# Fitting a helical minibinder to a cyanobacterial dehydrogenase

The target is a dehydrogenase from Cyanobacteriota, or possibly one domain of it.

Target sequence: MNDSFPSDIQQSIQQSLQEIALQMGQPLDERAAERLYRDASLLLDGIPCEPLTLARVAGTLLVYQVQNTEPEELEWFKSHVQQCSNDEEVEELIESIHRTDSL

Starting minibinder, 86 residues: MKKIIKIAKFYVRILQYYLEKMRSSSEKSEIEILQIKFLYYDAKFFFRRIERKIKKEEKKGEADKEFIEEFEKLKEIFEKIAKEIE

Predicted structure:
């Protein structure tokens, strides 16, 4: 996990982040997309994860950025990702965040 | 609201495109599988978020009926896509 995935996988994730951000009205340049990828990779450092898990963490960071989420909520998310031990825990965290409060 | 429909259409169209591409190919690219799954989960999150927004507007009596009708049509298409991916 520390060595990141092959460059074509990284590029695919970064391109998808750019397309999503463009559609949300806040386009990312290549440097910003790379920054999101690297931020997600650093949060997952030491956690054995599939490329999809990294992509989903980066996508959640993008949503927080686009929505101007309070810094405390962003820091909460980052801290809890780093406490995860595997893919399943990270994915459960992300799913719990996406549930509405009115569930 | 117009931007929300544009984004919903984007998700439906791009997911349909990748599903069609995968059906027409006997070999599935690892990158294509990653792309469709990433976009699928991102779309799922988007549709859930907009549903919350609609419920809040309905409680206030401010709901735009035309917008909700159009969004619900796109949501139904997304749900059919979801069955194929999962």
């Amino acid at each position: 996990m520390n060595d990141s995935f092959p460059s074509d996988i990284q590029q695919s994730i970064q391109q998808s982040l750019q397309e999503i951000a463009l559609q949300m009205g806040q386009p990312l340049d290549e440097r910003a997309a790379e920054r999101l990828y690297r931020d997600a990779s650093l949060l997952l450092d030491g956690i054995p994860c599939e490329p999809l898990t990294l992509a989903r963490v980066a996508g959640t960071l993008l949503v927080y950025q686009v929505q101007n989420t309070e810094p405390e909520e962003l820091e909460w998310f980052k801290s809890h990702v780093q406490q995860c031990s595997n893919d399943e825990e990270v994915e459960e965290l992300i799913e719990s965040i996406h549930r509405t409060d009115s569930l | 609201m117009k931007k929300i429909i544009k984004i919903a259409k984007f998700y439906v169209r791009i997911l349909q495109y990748y599903l069609e591409k995968m059906r027409s190919s006997s070999e599935k690219s690892e990158i294509e599988i990653l792309q469709i799954k990433f976009l699928y989960y991102d779309a799922k999150f988007f549709f859930r978020r907009i549903e919350r927004k609609i419920k809040k507007e309905e409680k206030k009596g401010e709901a735009d009926k035309e917008f909700i009708e159009e969004f619900e049509k796109l949501k139904e298409i997304f749900e059919k896509i979801a069955k194929e991916i999962e």

The site is mostly helical. Target Ile13, Leu17, Ile20, Leu52 and Ala55 offer a nonpolar surface, accompanied by polar residues such as Ser12, Arg56 and Glu95. The binder meets it mainly with helix 2, assisted by helix 1.

All structures and binding outcomes here are computed, and none is measured. Each step makes swaps in the incumbent, the best binder so far.

## Step 1: F38V/R52D

Q: Binder Phe38 nestles among target Ser16, Leu17, Ile20, Ala55 and Gly59, while Arg52 hydrogen-bonds to the target's His98 backbone. What does F38V/R52D do?

A: Predicted affinity decreases sharply, and no reliable pose emerges. Valine probably underfills the ring's space, and aspartate cannot donate that hydrogen bond.

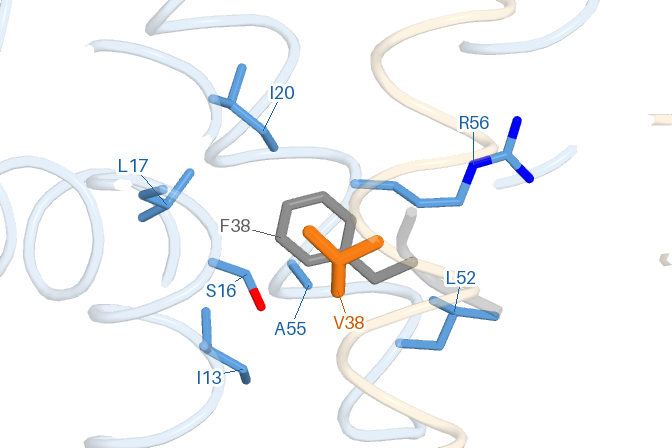
F38V, with the old side chain gray, the new one orange, and target residues including Leu17, Ile20 and Ala55 blue. In every panel, a dashed line is a polar contact in that particular model; the text follows the consensus of the predictions, so the two can differ.

## Step 2: F38Y/F45T

Q: F38Y/F45T adds a hydroxyl to that same ring and shrinks binder Phe45, which rests on target His98. What follows?

A: The modelled interface deteriorates badly, leaving the binder's placement uncertain. Burying a hydroxyl may be costly, though threonine could also be responsible.

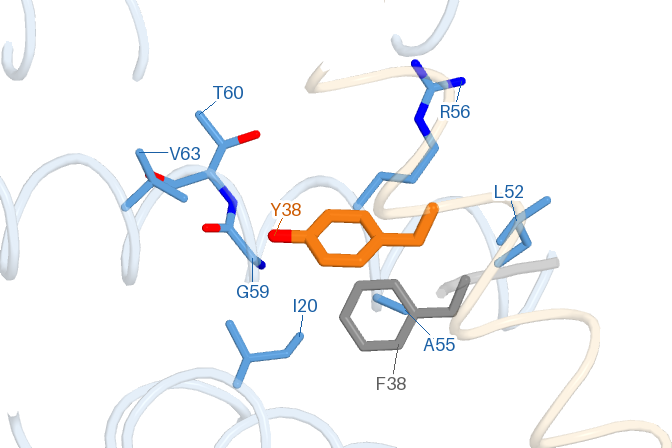
F38Y among target Ile20, Ala55 and Gly59.

## Step 3: F10A/R49K

Q: Phe10 in binder helix 1 lies against target Glu19 and Gln23, and Arg49 grazes target Met24 and Gln67. How does F10A/R49K fare?

A: It is predicted to bind more weakly, without a dependable pose. Alanine may remove support from helix 1.

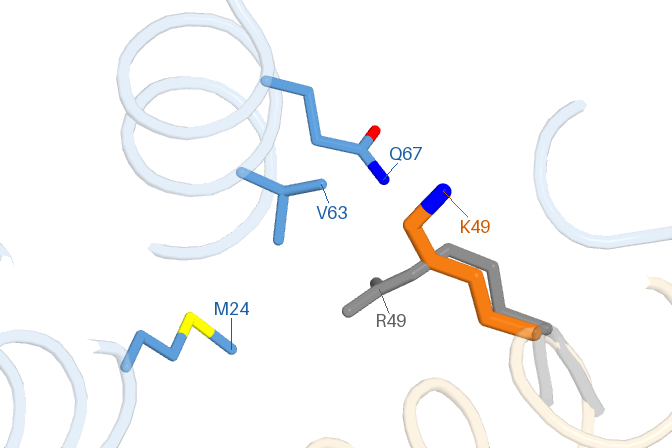
R49K, overlaid on the earlier pose, near target Met24, Val63 and Gln67.

## Step 4: L34Y/L39A

Q: Binder Leu34 touches target Ile13, Pro51 and Leu52, and Leu39 touches target Ile20. What if L34Y/L39A enlarges one and trims the other?

A: By the model, binding becomes far less likely. No trustworthy contacts emerge, but tyrosine may crowd its niche while alanine leaves a gap.

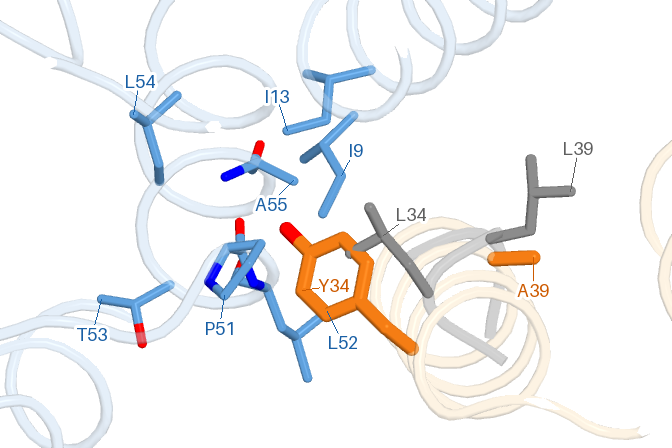
L34Y/L39A on the earlier pose, with target Ile13, Pro51 and Leu52.

## Step 5: I31F/F45H

Q: Binder Ile31 meets target Asp8, and Phe45 meets target His98. What comes of I31F/F45H?

A: Predicted affinity falls steeply, and the docking is unresolved. Extra bulk at 31 or added polarity at 45 could explain it.

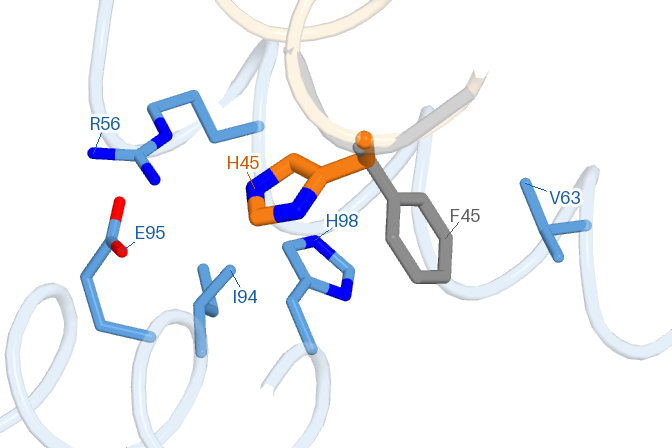
F45H on the earlier pose, near target Val63, Glu95 and His98.

## Step 6: Y41G/R48K

Q: Binder Tyr41 covers target Leu52 and Arg56, while Arg48 forms a salt bridge with target Glu95. How about Y41G/R48K?

A: It is predicted to bind much more weakly, with no settled pose. Glycine removes the ring and tends to loosen helices, plausibly a larger disturbance than lysine, which keeps the charge.

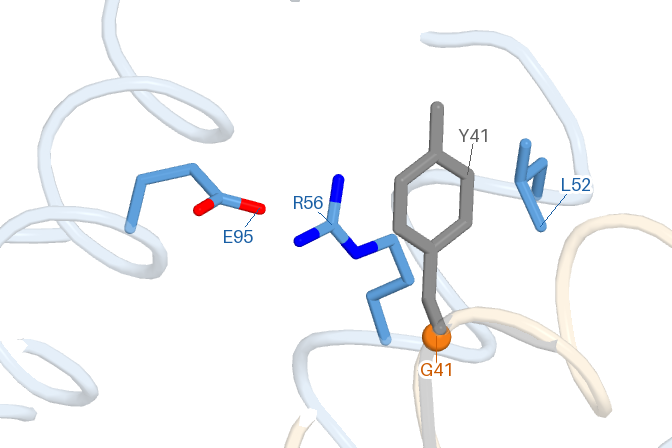
Y41G on the earlier pose, beside target Leu52, Arg56 and Glu95.

## Step 7: L34Q/Y41H

Q: Binder Leu34 and Tyr41 both contact target Leu52. What happens under L34Q/Y41H?

A: The modelled interface deteriorates greatly, and the binder cannot be placed reliably. These more polar side chains are probably poor partners for leucine.

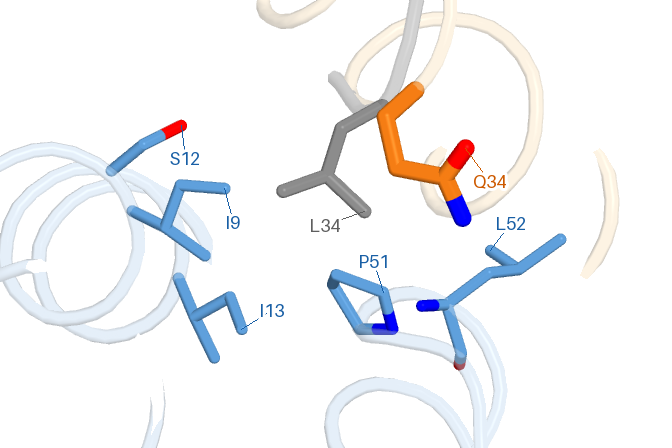
L34Q on the earlier pose, facing target Ile13, Pro51 and Leu52.

## Step 8: L39F/F45L

Q: The starting design is still the incumbent, with Leu39 on target Ile20 and Phe45 on target His98. What if they trade side chains in L39F/F45L?

A: Predicted affinity increases greatly, making this the new incumbent. Phe39 spans target Ser16 and Ile20, and Leu45 retains target His98. Binder Phe38 exchanges target Gly59 for Arg56, Arg52 gains target Arg99, and Asp42 eases off target Ile20. Broader coverage at 39 may help, as may a better fit at 45, but neither swap is tested alone.

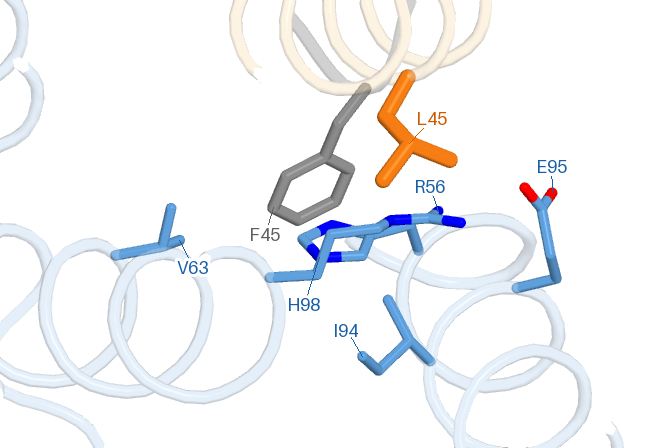
F45L near target Val63, Glu95 and His98.

## Step 9: D42W/R52D

Q: Binder Asp42 now only brushes target Ile20, while Arg52 bonds to the backbone of target His98 and Arg99. Where does D42W/R52D lead?

A: Binding is much less likely by the model, which finds no convincing arrangement. Tryptophan may be too large, and aspartate at 52 forfeits arginine's hydrogen-bond donors.

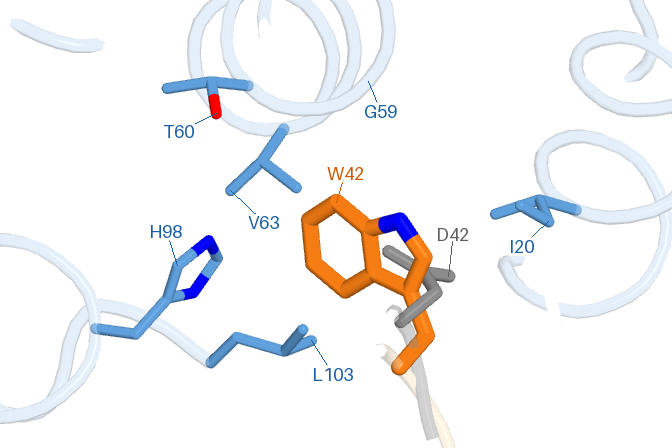
D42W near target Ile20, Gly59 and Val63.

## Step 10: I31V/F71Y

Q: Binder Ile31 now touches target Asp8, Ile9 and Ser12, while Phe71 in helix 3 has no lasting target contact. What does I31V/F71Y bring?

A: It is predicted to bind more tightly and becomes the incumbent. Val31 touches only target Asp8, Tyr71 stays off the interface, and binder Phe38 regains target Gly59. Valine may let helix 2 seat better, or tyrosine may help the fold; the contacts do not settle it.

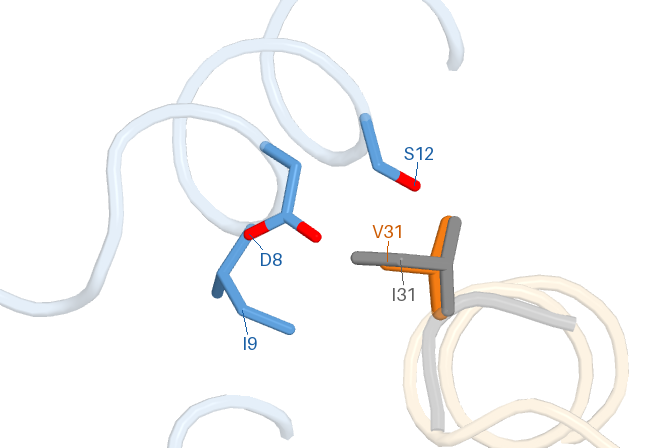
I31V beside target Asp8, Ile9 and Ser12.

## Step 11: D42M/R48K

Q: Binder Asp42 skims target Ile20, and Arg48 pairs with target Glu95. What is the effect of D42M/R48K?

A: Predicted affinity decreases sharply. Met42 reaches target Ile20 and Gly59, and Lys48 keeps the bridge and touches target His98. However, binder Gln35 loses its hydrogen bond to target Ser12, and Phe10 and Phe38 lose target Glu19 and Arg56, respectively. The new packing may shift the binder off more useful contacts.

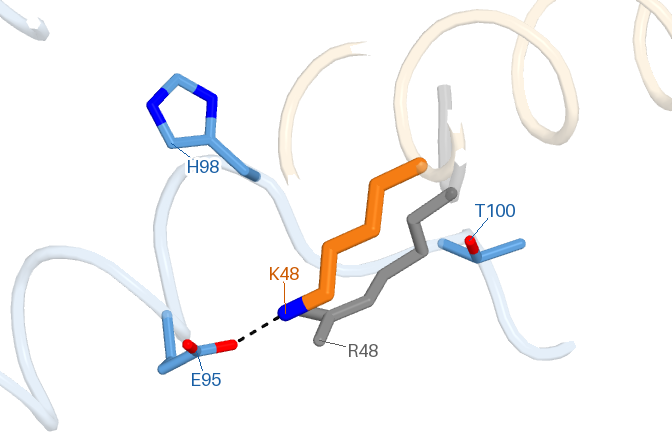
R48K near target Glu95, His98 and Thr100.

## Step 12: Y41S/D42M

Q: Binder Tyr41 leans on target Leu52 and Arg56, with Asp42 close to target Ile20. How does Y41S/D42M compare?

A: The modelled interface deteriorates severely. Ser41 hydrogen-bonds to target Arg56 but leaves Leu52, while Met42 meets target Ile20. Binder Phe38 again loses target Arg56. A new polar bond apparently cannot offset the missing ring, the methionine, or both.

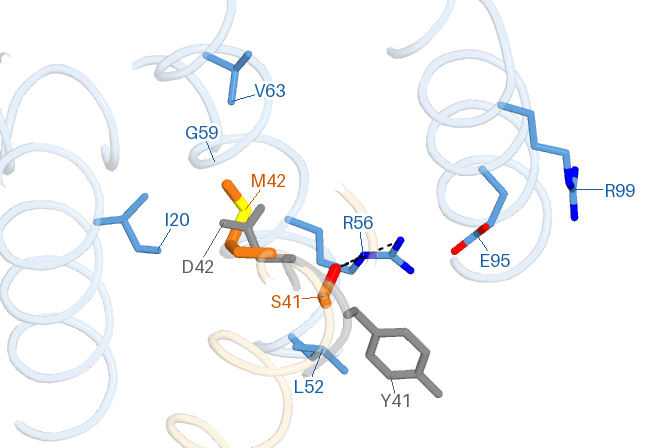
Y41S/D42M with target Ile20, Leu52 and Arg56.

## Step 13: I7N/R49L

Q: The incumbent's Ile7 contacts target Met24, and its Arg49 lies along target Arg99 and Leu103. What results from I7N/R49L?

A: Much weaker binding is predicted, with the pose in doubt. Asparagine probably suits methionine poorly, and leucine lacks arginine's reach toward the target's tail.

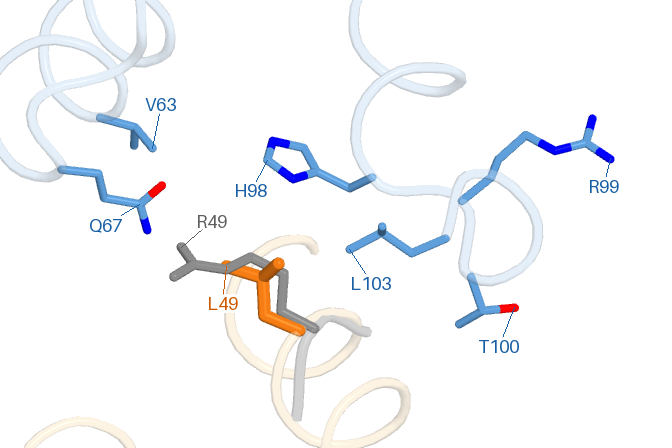
R49L near target Gln67, Arg99 and Leu103.

## Step 14: Y40H/R48K

Q: Binder Tyr40 has no consistent target partner, whereas Arg48 bridges to target Glu95. What should we expect of Y40H/R48K?

A: Predicted affinity drops heavily, and no clear complex forms in the model. Contacts offer no explanation, though Tyr40 might support the fold, or lysine might replace arginine poorly.

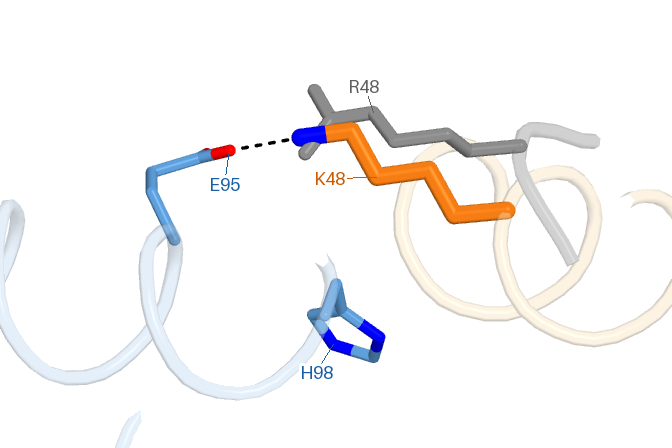
R48K beside target Glu95 and His98.

## Step 15: I14K/K44R

Q: Neither Ile14 in binder helix 1 nor Lys44 in helix 2 steadily touches the target. What does I14K/K44R do?

A: Predicted affinity is essentially unchanged, and the incumbent stays. Lys14 forms a salt bridge with target Glu19, and Arg44 with target Glu95, while binder Phe38 loses target Gly59. The bridges may only just repay the cost of shedding water.

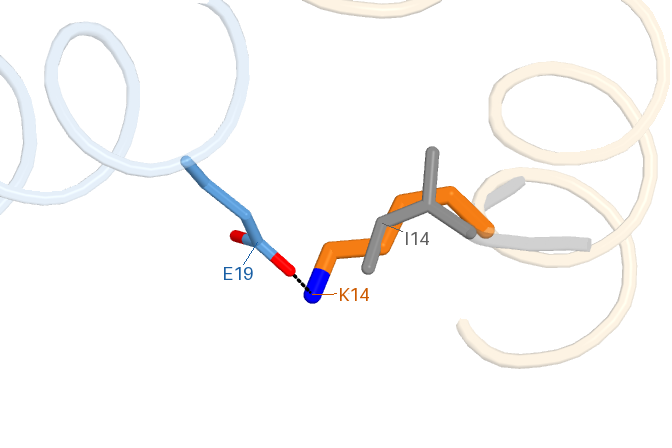
I14K beside target Glu19.

## Step 16: Q35L/K56E

Q: Binder Gln35 hydrogen-bonds to target Ser12, and Lys56 pairs with target Asp101. How does Q35L/K56E turn out?

A: It is far less likely to bind, by the model, and its position is uncertain. Leucine cannot make that hydrogen bond, and glutamate would probably repel the aspartate.

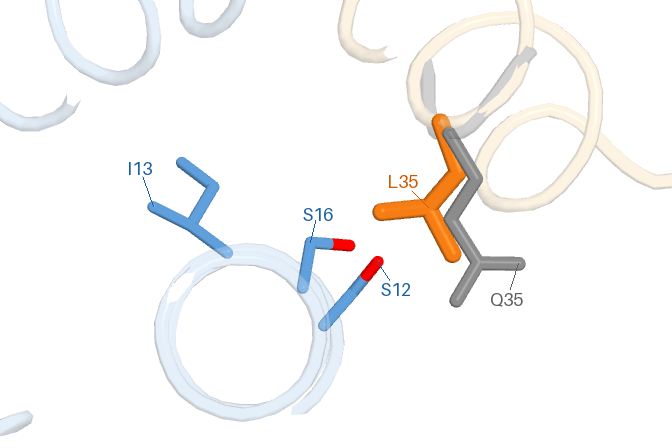
Q35L on the earlier pose, near target Ser12, Ile13 and Ser16.

## Step 17: Y41S/R49L

Q: Binder Tyr41 engages target Leu52 and Arg56, and Arg49 engages target Arg99 and Leu103. What about Y41S/R49L?

A: The modelled interface deteriorates markedly, with no credible pose. Each swap has appeared in another losing pair, so lost packing at either site could be responsible.

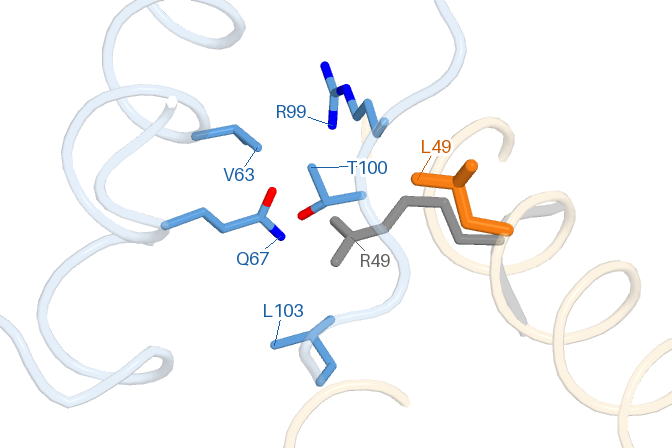
R49L on the earlier pose, near target Arg99, Thr100 and Leu103.

## Step 18: L45R/R48N

Q: Binder Leu45 now rests against target Glu95, the partner of Arg48. What if L45R/R48N moves the charge one helical turn?

A: Predicted affinity decreases. Arg45 touches target Val63, His98 and Leu103 without taking over the bridge, and Asn48 finds no steady partner. The missing charge pair is a likely contributor.

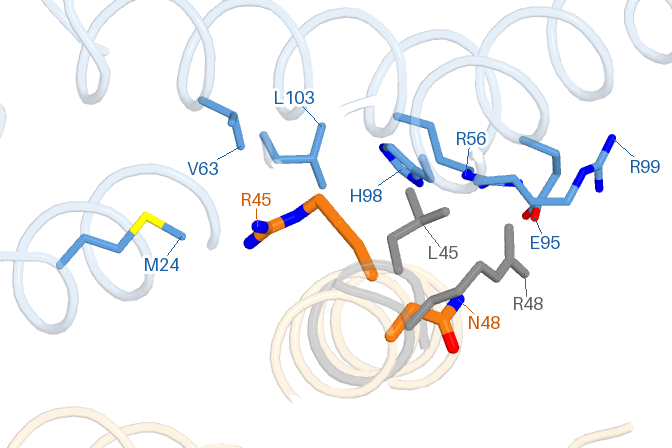
L45R/R48N with target Val63, Glu95, His98 and Leu103.

## Step 19: Y11W/R48M

Q: Tyr11 in binder helix 1 lightly touches target Ile20 and Met24, and Arg48 holds target Glu95. What follows from Y11W/R48M?

A: It is predicted to bind far more weakly. Trp11 meets target Ile20 and binder Arg49 gains a bridge to target Asp101, but Met48 merely grazes target Arg99. Losing the Glu95 bridge, the bond to target Ser12 and some helix 1 packing probably outweighs the gains.

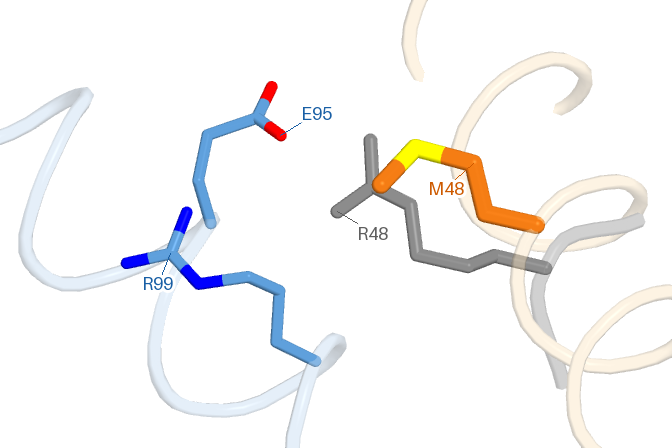
R48M near target Glu95 and Arg99.

## What the predictions favor

The best design comes from step 10 and carries I31V/L39F/F45L/F71Y. It has a confidently modelled interface and is predicted to bind far more tightly than the start.

Final sequence: MKKIIKIAKFYVRILQYYLEKMRSSSEKSEVEILQIKFFYYDAKLFFRRIERKIKKEEKKGEADKEFIEEYEKLKEIFEKIAKEIE

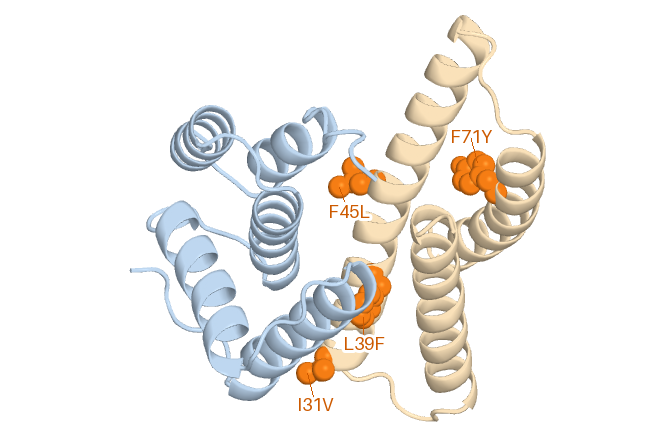
The final complex, with the target pale blue, the binder pale orange and side chains that differ from the start as orange spheres.

Since swaps came in pairs, preferences at single positions are inferences. The predictions favor a nonpolar center on binder helix 2: Leu34 against target Ile13 and Leu52, Phe38 and Phe39 around target Ile20, and Tyr41 across target Leu52 and Arg56. Modest aliphatic side chains, valine at 31 and leucine at 45, suit its flanks, while binder Ile7 and Phe10 add support from helix 1.

Around that center, they favor long polar side chains: binder Gln35 for target Ser12, Arg48 for target Glu95, Arg49 along the target's tail, and Lys56 for target Asp101. They disfavor shrinking the central rings, making the nonpolar face more polar, adding bulk at 31 or 42, and replacing Arg48, especially when new contacts come at the expense of established ones.